Antibody Fv substitutions against a RelE/ParE family toxin

The starting design is an antibody Fv that has no reliably modelled way of sitting on its target, a bacterial RelE/ParE family toxin from a type II toxin-antitoxin system. The structures here are computed rather than measured, so read every effect on binding as a prediction.

Target sequence: MTYQIEYTESAIDDIAYFKKYERVLIVTAIEEQLTYEPIREVRNRKPMGANALARWEVRVGKYRIFYDVEVLDRVVLIKAVGWKAHNTLYIRGKEYPL

Starting design: VH: QVQLVQSGAEVKKPGASVKVSCKAFGYNFRFSIIHWVRQAPGQGLEWVGWISANSGESNYAQKFQGRVTMTRDTSISTAYMELSRLRSDDTAVYYCARLNPTGLNLDIWGQGTMVTVSS VL: DIQMTQSPSSVSASVGDRVTIACRASESVGSYLNWYQQRPGKAPQLLIYAASSLQSGVPSRFSGSGSGTDFTLTINSLQPEDFATYYCQQSGSLPLTFGGGTKLEIK

Backbone model:
């Protein structure tokens, strides 16, 4: 039972900020980790609070991927992609307060 | 069982080309990134490049740029590395290996393909 | 390119010994350093990833430590099957680069 991975235009722009190999790493990790059980809470994958970029976050090394899930339609929607450096989230090089 | 199985040994003359295959079993090949690494006899490991099974996107080490082409066929879960204009110093065992993106490591390796280039 | 320097290039040891192998990167790779074991005629096998994480199925006598530029592989209580060549490899940037290897031989 698999989910289709879709990206908002904003998320596509976020990913384009990274170098080629980083983009391939991020997209591969998204597909590997979110295709099957995107709403299973585990150590690197958790639901977000009310003021969040999306309902869910997955962590891949320093990268942070924010996504919503449409369970009935089996769709994962990637809403934003950034990285953390020392407790601070960055999206396209700008600090994002969480 | 997850494994990568490579094509058999090749003997080539200088100036020829070789194409090595790497077939994946036991996992969804589409979600993998395959790295190619070679090892000359008695020598260490040398990175050649990578290919995304999903997109076909690839990147090569500078020393192989212009001589190597990496491709894949997702319908048969197989990655390929073709090296052209072979020289005697291309004699090596060529490995394919799967990248685990979580830890950035090569967790599954093919058995290796010996390519011998002799005049 | 990040150069990886391994030392020693070879070591002779007895079953039961403790062996330490060093790896130095020419610039910081954070924790993105892996260790591989290669037995003669075989493909490399992953031992340690992310500097200190033990790969599934690898005996606990293997351990890794370090960060940044200086890393260590330690093998406690050597077994006959541990006599092989060991490689470190950085994955913090492309190209991926390997140390020159450390051949561990029986004394």
């Amino acid at each position: 039972m698999t989910y289709q991975i879709e990206y908002t235009e904003s998320a596509i722009d976020d990913i384009a900020y990274f170098k080629k190999y980083e983009r391939v790493l991020i997209v591969t990790a998204i597909e590997e980790q979110l295709t099957y059980e995107p709403i299973r809470e585990v150590r690197n994958r958790k639901p977000m609070g009310a003021n969040a970029l999306a309902r869910w976050e997955v962590r891949v090394g320093k990268y942070r991927i924010f996504y919503d899930v449409e369970v009935l339609d089996r769709v994962v929607l990637i809403k934003a992609v950034g990285w953390k450096a020392h407790n601070t989230l960055y999206i396209r090089g700008k600090e994002y307060p969480l | 069982q997850v494994q990568l199985v490579q094509s058999g040994a090749e003997v080539k003359k200088p100036g020829a080309s070789v194409k090595v295959s790497c077939k994946a079993f036991g996992y969804n090949f589409r979600f993998s990134i395959i790295h190619w690494v070679r090892q000359a006899p008695g020598q260490g490991l040398e990175w050649v490049g990578w290919i995304s099974a999903n997109s076909g996107e690839s990147n090569y080490a500078q020393k192989f740029q212009g001589r190597v082409t990496m491709t894949r066929d997702t319908s048969i879960s197989t990655a390929y590395m073709e090296l052209s204009r072979l020289r005697s110093d291309d004699t090596a065992v060529y490995y394919c290996a799967r990248l685990n993106p979580t830890g950035l490591n090569l967790d599954i390796w093919g058995q290796g393909t010996m390519v011998t280039v002799s005049s | 390119d990040i150069q990886m320097t391994q030392s020693p290039s070879s070591v002779s040891a007895s079953v039961g010994d403790r062996v330490t192998i060093a790896c130095r990167a020419s610039e910081s790779v954070g924790s993105y350093l892996n260790w591989y074991q290669q037995r003669p005629g075989k493909a490399p096998q992953l031992l340690i990833y992310a500097a200190s994480s033990l790969q599934s199925g690898v005996p606990s006598r293997f351990s890794g430590s370090g960060s940044g530029t200086d890393f260590t592989l330690t093998i406690n209580s050597l077994q006959p099957e541990d006599f092989a060549t060991y490689y470190c490899q950085q994955s913090g940037s492309l190209p991926l680069t390997f140390g020159g290897g450390t051949k561990l031989e029986i004394k």

Residues are numbered sequentially along each chain, not by an antibody numbering scheme. Heavy-chain and light-chain residues belong to the binder. Each step makes one substitution in the working design, meaning the best variant so far, and is compared with it.

Step 1. Heavy-chain F31Y, in CDR-H1, is predicted to boost binding. The Fv now takes a definite position, with the tyrosine lying against T28, E31 and E32 on a target helix. Tyrosine keeps the aromatic ring and adds a hydroxyl, which probably suits this polar, acidic patch better than phenylalanine does, although the start offers no trustworthy contacts for comparison. The substitution goes into the working design.

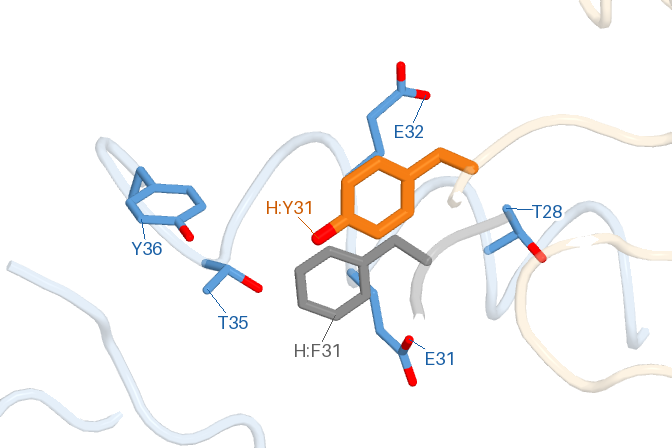
Heavy-chain F31Y, with the old side chain in gray, the new one in orange, and target T28, E31, E32, T35 and Y36 in blue. Only one of the repeated predictions is pictured each time, with dashes for its possible hydrogen bonds; a bond that most other predictions lack is treated as absent in the text.

Step 2. Heavy-chain L99F, in CDR-H3, gives a large predicted loss. The leucine rests against target Y21 and L25, whereas the phenylalanine variant cannot be placed on the toxin with any certainty. Both side chains are hydrophobic, so the likely problem is shape: a broad, rigid ring may not fit where leucine does. The leucine stays.

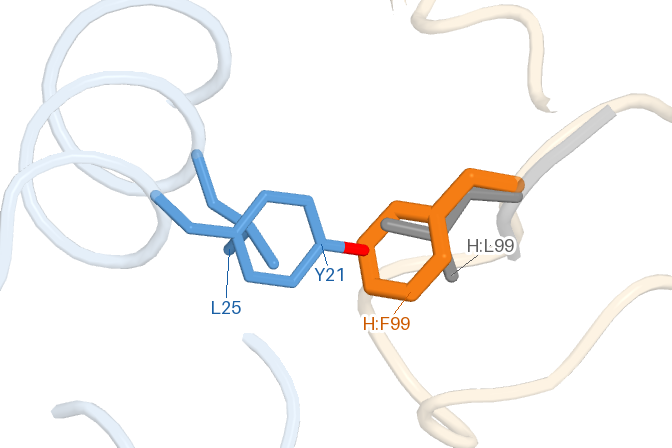
Heavy-chain L99F, laid onto the earlier design's pose, beside target Y21 and L25.

Step 3. Heavy-chain H35M, in CDR-H1, is expected to reduce affinity sharply. The histidine both touches target Y21 and forms a hydrogen bond with it, and with methionine the complex no longer has a dependable arrangement. Methionine supplies bulk but is flexible and a poor hydrogen-bond partner, which suggests that the polar ring matters here. The working design keeps histidine.

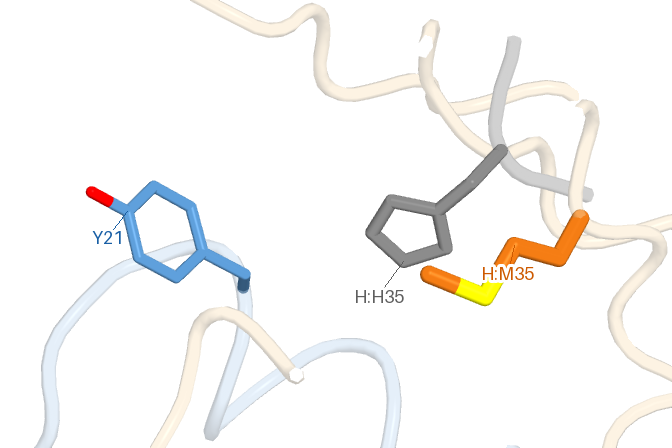
Heavy-chain H35M next to target Y21.

Step 4. With heavy-chain W50R, in CDR-H2, the modelled interaction gets much weaker. Tryptophan covers target Y21 and V24, while the arginine variant finds no convincing position. Trading a wide aromatic face for a flexible, charged chain presumably leaves those target side chains without a good nonpolar partner. The substitution is dropped.

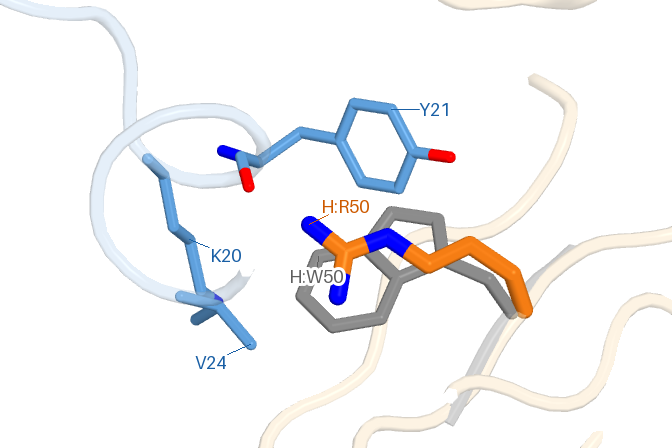
Heavy-chain W50R, overlaid on the earlier design's pose, with target K20, Y21 and V24.

Step 5. Light-chain L94R, in CDR-L3, is predicted to be very harmful. The leucine leans on target Y21, and once it becomes arginine the placement of the Fv is uncertain. Partly burying a charge beside that ring would plausibly be costly. Steps 2 through 5 all alter a neighbour of target Y21, which points to this tyrosine as an anchor for both chains. Leucine is retained.

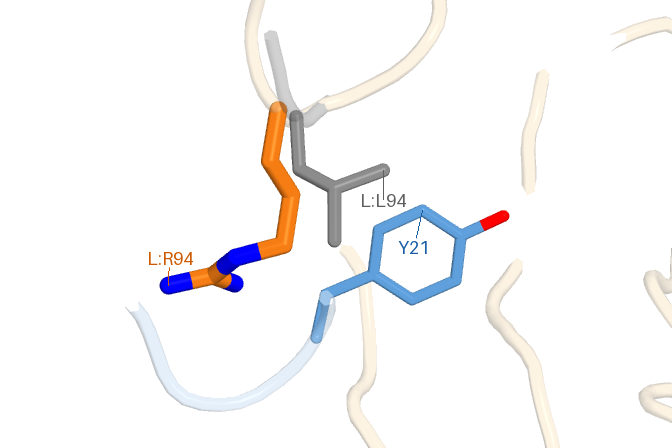
Light-chain L94R, laid onto the earlier design's pose, near target Y21.

Step 6. Light-chain G92D, in CDR-L3, is expected to enhance affinity. Glycine has no consistent contact with the toxin, but aspartate forms a salt bridge with target K62, along with a hydrogen bond involving backbone. Heavy-chain P101 also gains a backbone-to-backbone hydrogen bond with target G61, and heavy-chain L104 settles against that same glycine. The charge pair may help hold this target loop where CDR-H3 can reach it. The aspartate is carried forward.

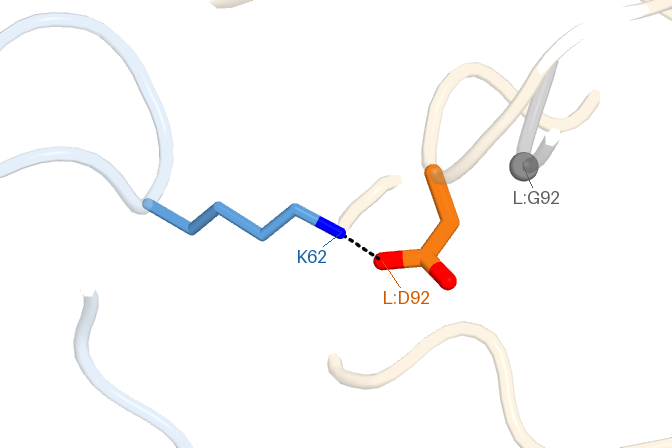
Light-chain G92D and target K62.

Step 7. Heavy-chain S55F, in CDR-H2, brings a predicted gain. Where serine makes no lasting contact, phenylalanine reaches V24 and V27 on the target helix. A salt bridge also appears between heavy-chain E57 and target K20. The valines lie about a helical turn apart and form a small hydrophobic patch, so covering them with a larger nonpolar side chain is a reasonable explanation. Phenylalanine joins the working design.

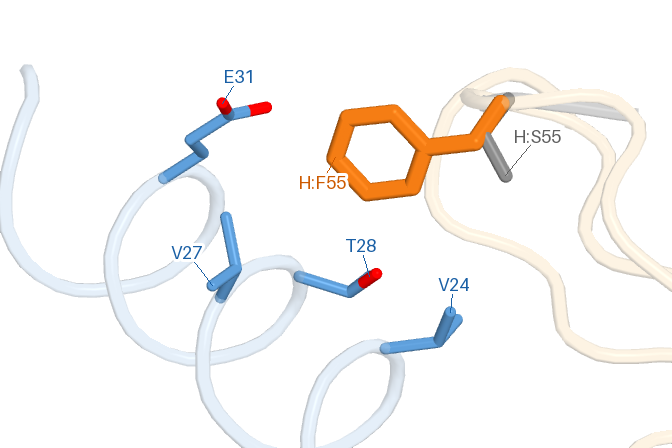
Heavy-chain S55F alongside target V24, V27, T28 and E31.

Step 8. Heavy-chain T102E, in CDR-H3, is predicted to diminish binding. Threonine and glutamate make the same main-chain hydrogen bond with target G61, so the contacts do not explain the result. One possibility is that a long, charged side chain gives up some hydration at the interface without finding a partner. Threonine remains.

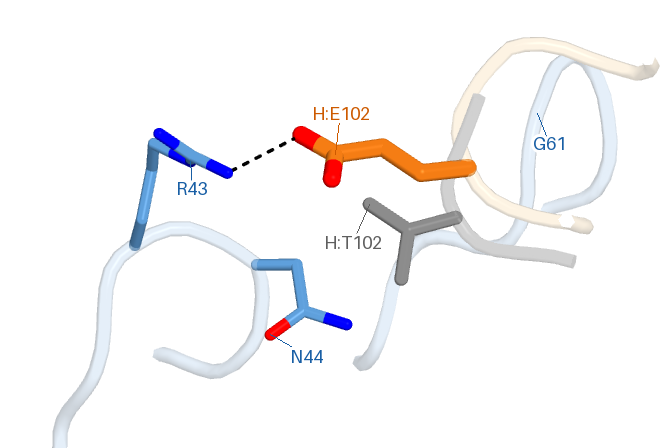
Heavy-chain T102E with target R43, N44 and G61.

Step 9. The modelled interaction after heavy-chain L99T, in CDR-H3, gets weaker. By now the leucine only grazes target Y21 and L25, and threonine holds no contact with the toxin. Around it, heavy-chain H35 loses its hydrogen bond to target Y21, heavy-chain Y31 leaves target T28, and heavy-chain I33 leaves target V24. Heavy-chain W50 picks up target L25 and light-chain L94 gains a backbone hydrogen bond to target Y21, apparently without making up the difference. Together with step 2, this suggests that leucine has the size and shape to support its neighbours, and it is kept.

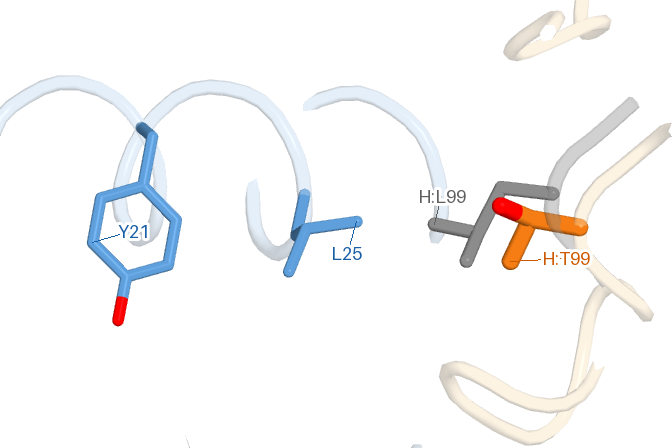
Heavy-chain L99T near target Y21 and L25.

Step 10. Heavy-chain L104F, in CDR-H3, is expected to reduce affinity greatly. Leucine touches target G61, and phenylalanine keeps that contact while extending to target L25. However, heavy-chain H35 loses both its hydrogen bond and its packing with target Y21, and heavy-chain I33 parts from target V24. The larger ring may wedge the helix away from CDR-H1, so that a new local contact comes at the expense of more valuable ones. The working design is unchanged.

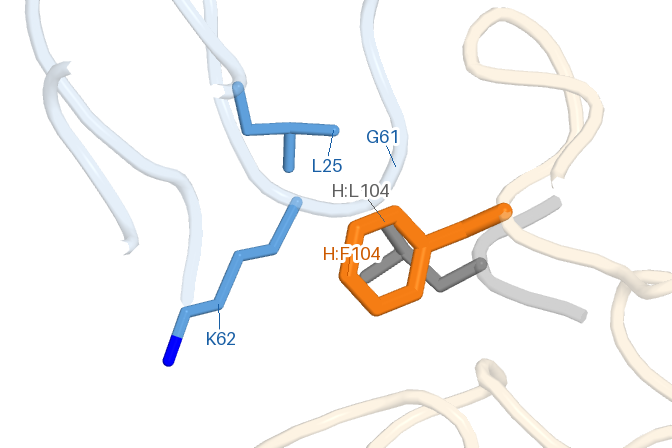
Heavy-chain L104F with target L25, G61 and K62.

Step 11. Heavy-chain F55L, in CDR-H2, is predicted to be harmless, with no clear benefit either. Phenylalanine spans target V24 and V27, while leucine meets only V24. In this setting, hydrophobic cover of V24 seems to be enough, and the reach to V27 appears dispensable. Phenylalanine stays in place.

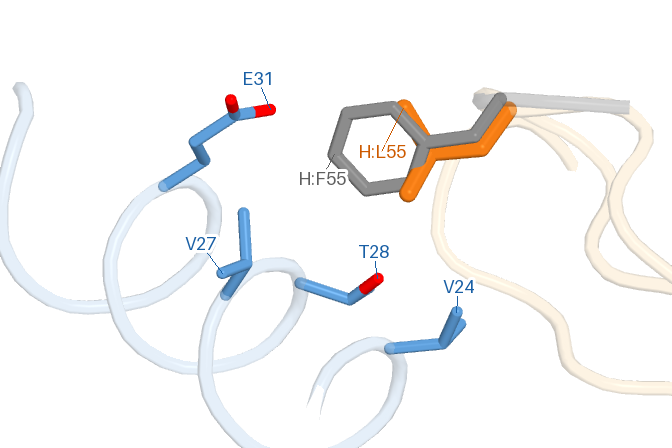
Heavy-chain F55L beside target V24, V27, T28 and E31.

Step 12. Heavy-chain N54L, in CDR-H2, is predicted to be helpful. Asparagine's hydrogen bond to target E31 gives way to leucine lying against target T28. A hydrogen bond near solvent often contributes little because water competes for both partners, so nonpolar contact with the threonine may be worth more, especially next to heavy-chain F55. Leucine becomes part of the working design.

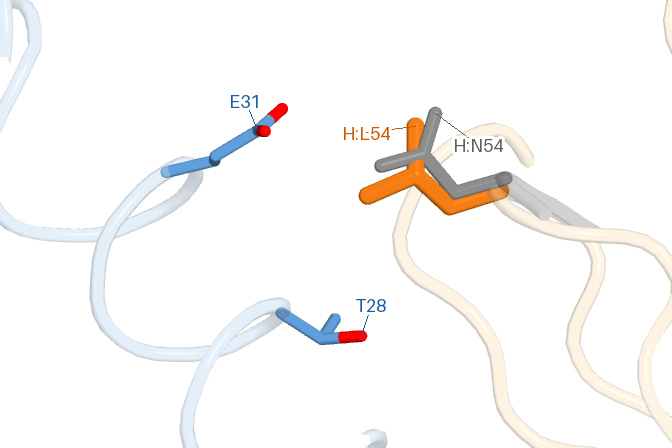
Heavy-chain N54L with target T28 and E31.

Step 13. Heavy-chain T102S, in CDR-H3, leaves predicted binding about the same. Serine preserves the backbone-to-backbone hydrogen bond with target G61, so threonine's extra methyl group seems to matter little. Read alongside step 8, the position appears to suit a small, neutral side chain better than a long, acidic one. Threonine is kept.

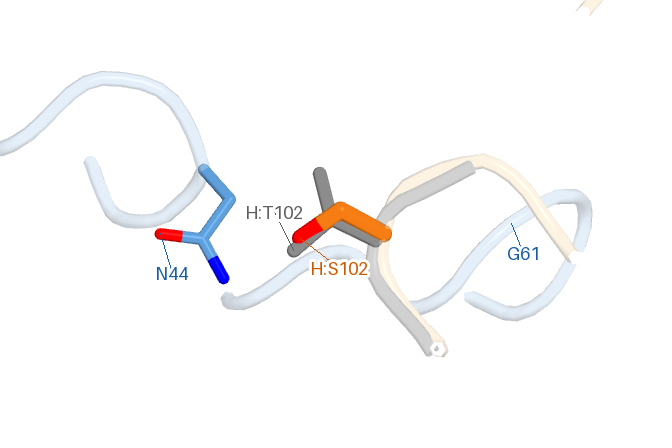
Heavy-chain T102S near target N44 and G61.

Step 14. Light-chain P95E, in CDR-L3, produces a large predicted loss. Neither residue makes a persistent contact with the toxin, yet heavy-chain H35 loses its hydrogen bond and packing with target Y21, and heavy-chain W50 comes away from target K20. Proline at this position commonly sets the shape of CDR-L3, close to where the two chains meet. Replacing it with a flexible, charged residue may distort the site around target Y21 indirectly. The proline stays.

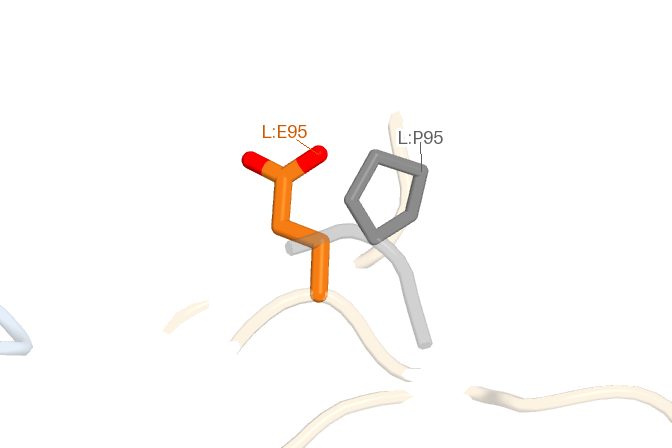
Light-chain P95E, with no target residue close enough to be drawn.

Step 15. Light-chain Y49P, in the framework, makes little difference to expected affinity. Tyrosine only brushes target R43, and proline has no regular contact with the toxin, so this edge of the interface probably contributes little. That does not establish whether the antibody's fold would tolerate a proline here. The working design retains tyrosine.

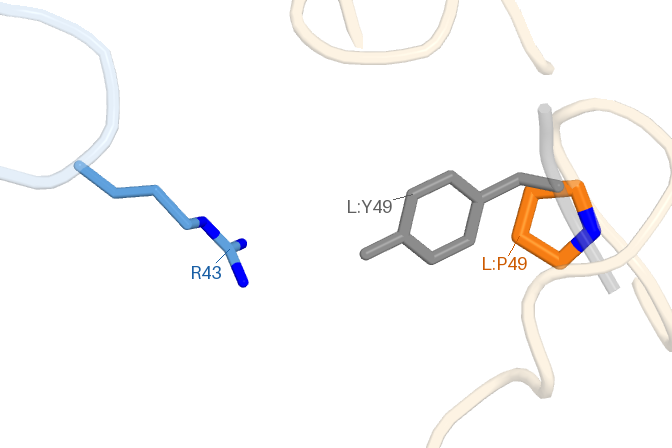
Light-chain Y49P and target R43.

Step 16. Heavy-chain F55I, in CDR-H2, is predicted to diminish binding. Isoleucine keeps contact with target V24 and gives up V27, but leucine does the same in step 11 at no apparent cost. Here heavy-chain E57 also loses its salt bridge with target K20 and its contact with V24, while heavy-chain L54 gains contact with target E31. Isoleucine branches close to the backbone and may shift the loop, though heavy-chain position 54 has changed since step 11, so the comparison is imperfect. Phenylalanine remains.

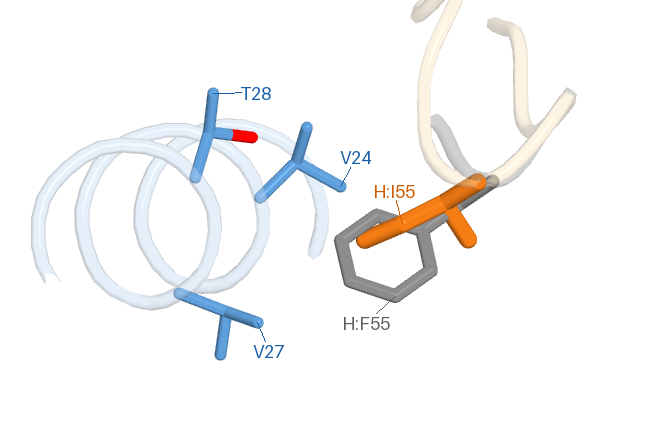
Heavy-chain F55I beside target V24, V27 and T28.

The best design of the series combines heavy-chain F31Y, N54L and S55F with light-chain G92D. Its predicted binding is far better than that of the start, and its modelled interface is well defined.

Final design: VH: QVQLVQSGAEVKKPGASVKVSCKAFGYNFRYSIIHWVRQAPGQGLEWVGWISALFGESNYAQKFQGRVTMTRDTSISTAYMELSRLRSDDTAVYYCARLNPTGLNLDIWGQGTMVTVSS VL: DIQMTQSPSSVSASVGDRVTIACRASESVGSYLNWYQQRPGKAPQLLIYAASSLQSGVPSRFSGSGSGTDFTLTINSLQPEDFATYYCQQSDSLPLTFGGGTKLEIK

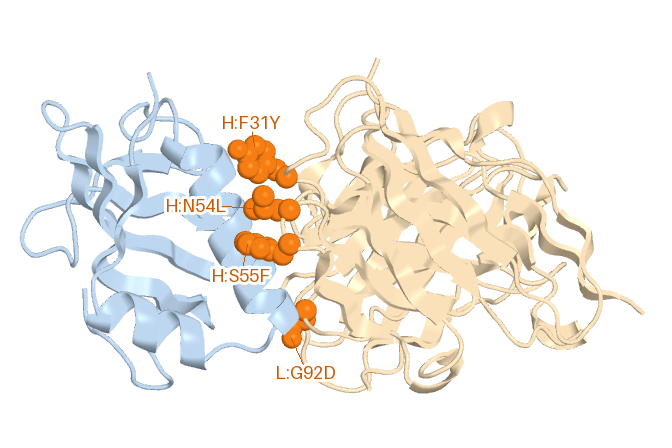
The whole final complex, with the target in pale blue, the binder in pale orange, and the side chains that differ from the start as orange spheres.

Against this target, the predictions favor above all a closely fitted site around its Y21 and the nearby V24 and L25. That means a hydrogen-bonding histidine at heavy-chain 35, a broad aromatic at heavy-chain 50, and aliphatic side chains at heavy-chain 99 and light-chain 94. Heavy-chain I33 adds packing, though it is never varied. Along the same helix they favor tyrosine at heavy-chain 31 facing target T28, E31 and E32, leucine at heavy-chain 54 against target T28, and phenylalanine at heavy-chain 55 over the valines, with leucine comparable in the one setting tried.

Acidic residues meet the target's lysines on either side: heavy-chain E57 pairs with target K20, and light-chain D92 with target K62. The target's G61 and K62 loop is also held by light-chain Y32, while heavy-chain L104 and the backbone of heavy-chain P101 and T102 meet G61. A small, neutral side chain is preferred at heavy-chain 102.

The predictions argue against arginine in place of the hydrophobic neighbours of target Y21, methionine at heavy-chain 35, and phenylalanine at heavy-chain 99 or 104. Less severely, they disfavor threonine at heavy-chain 99, glutamate at heavy-chain 102 and isoleucine at heavy-chain 55. They also favor keeping light-chain P95, which appears to support the interface without steadily touching the toxin itself.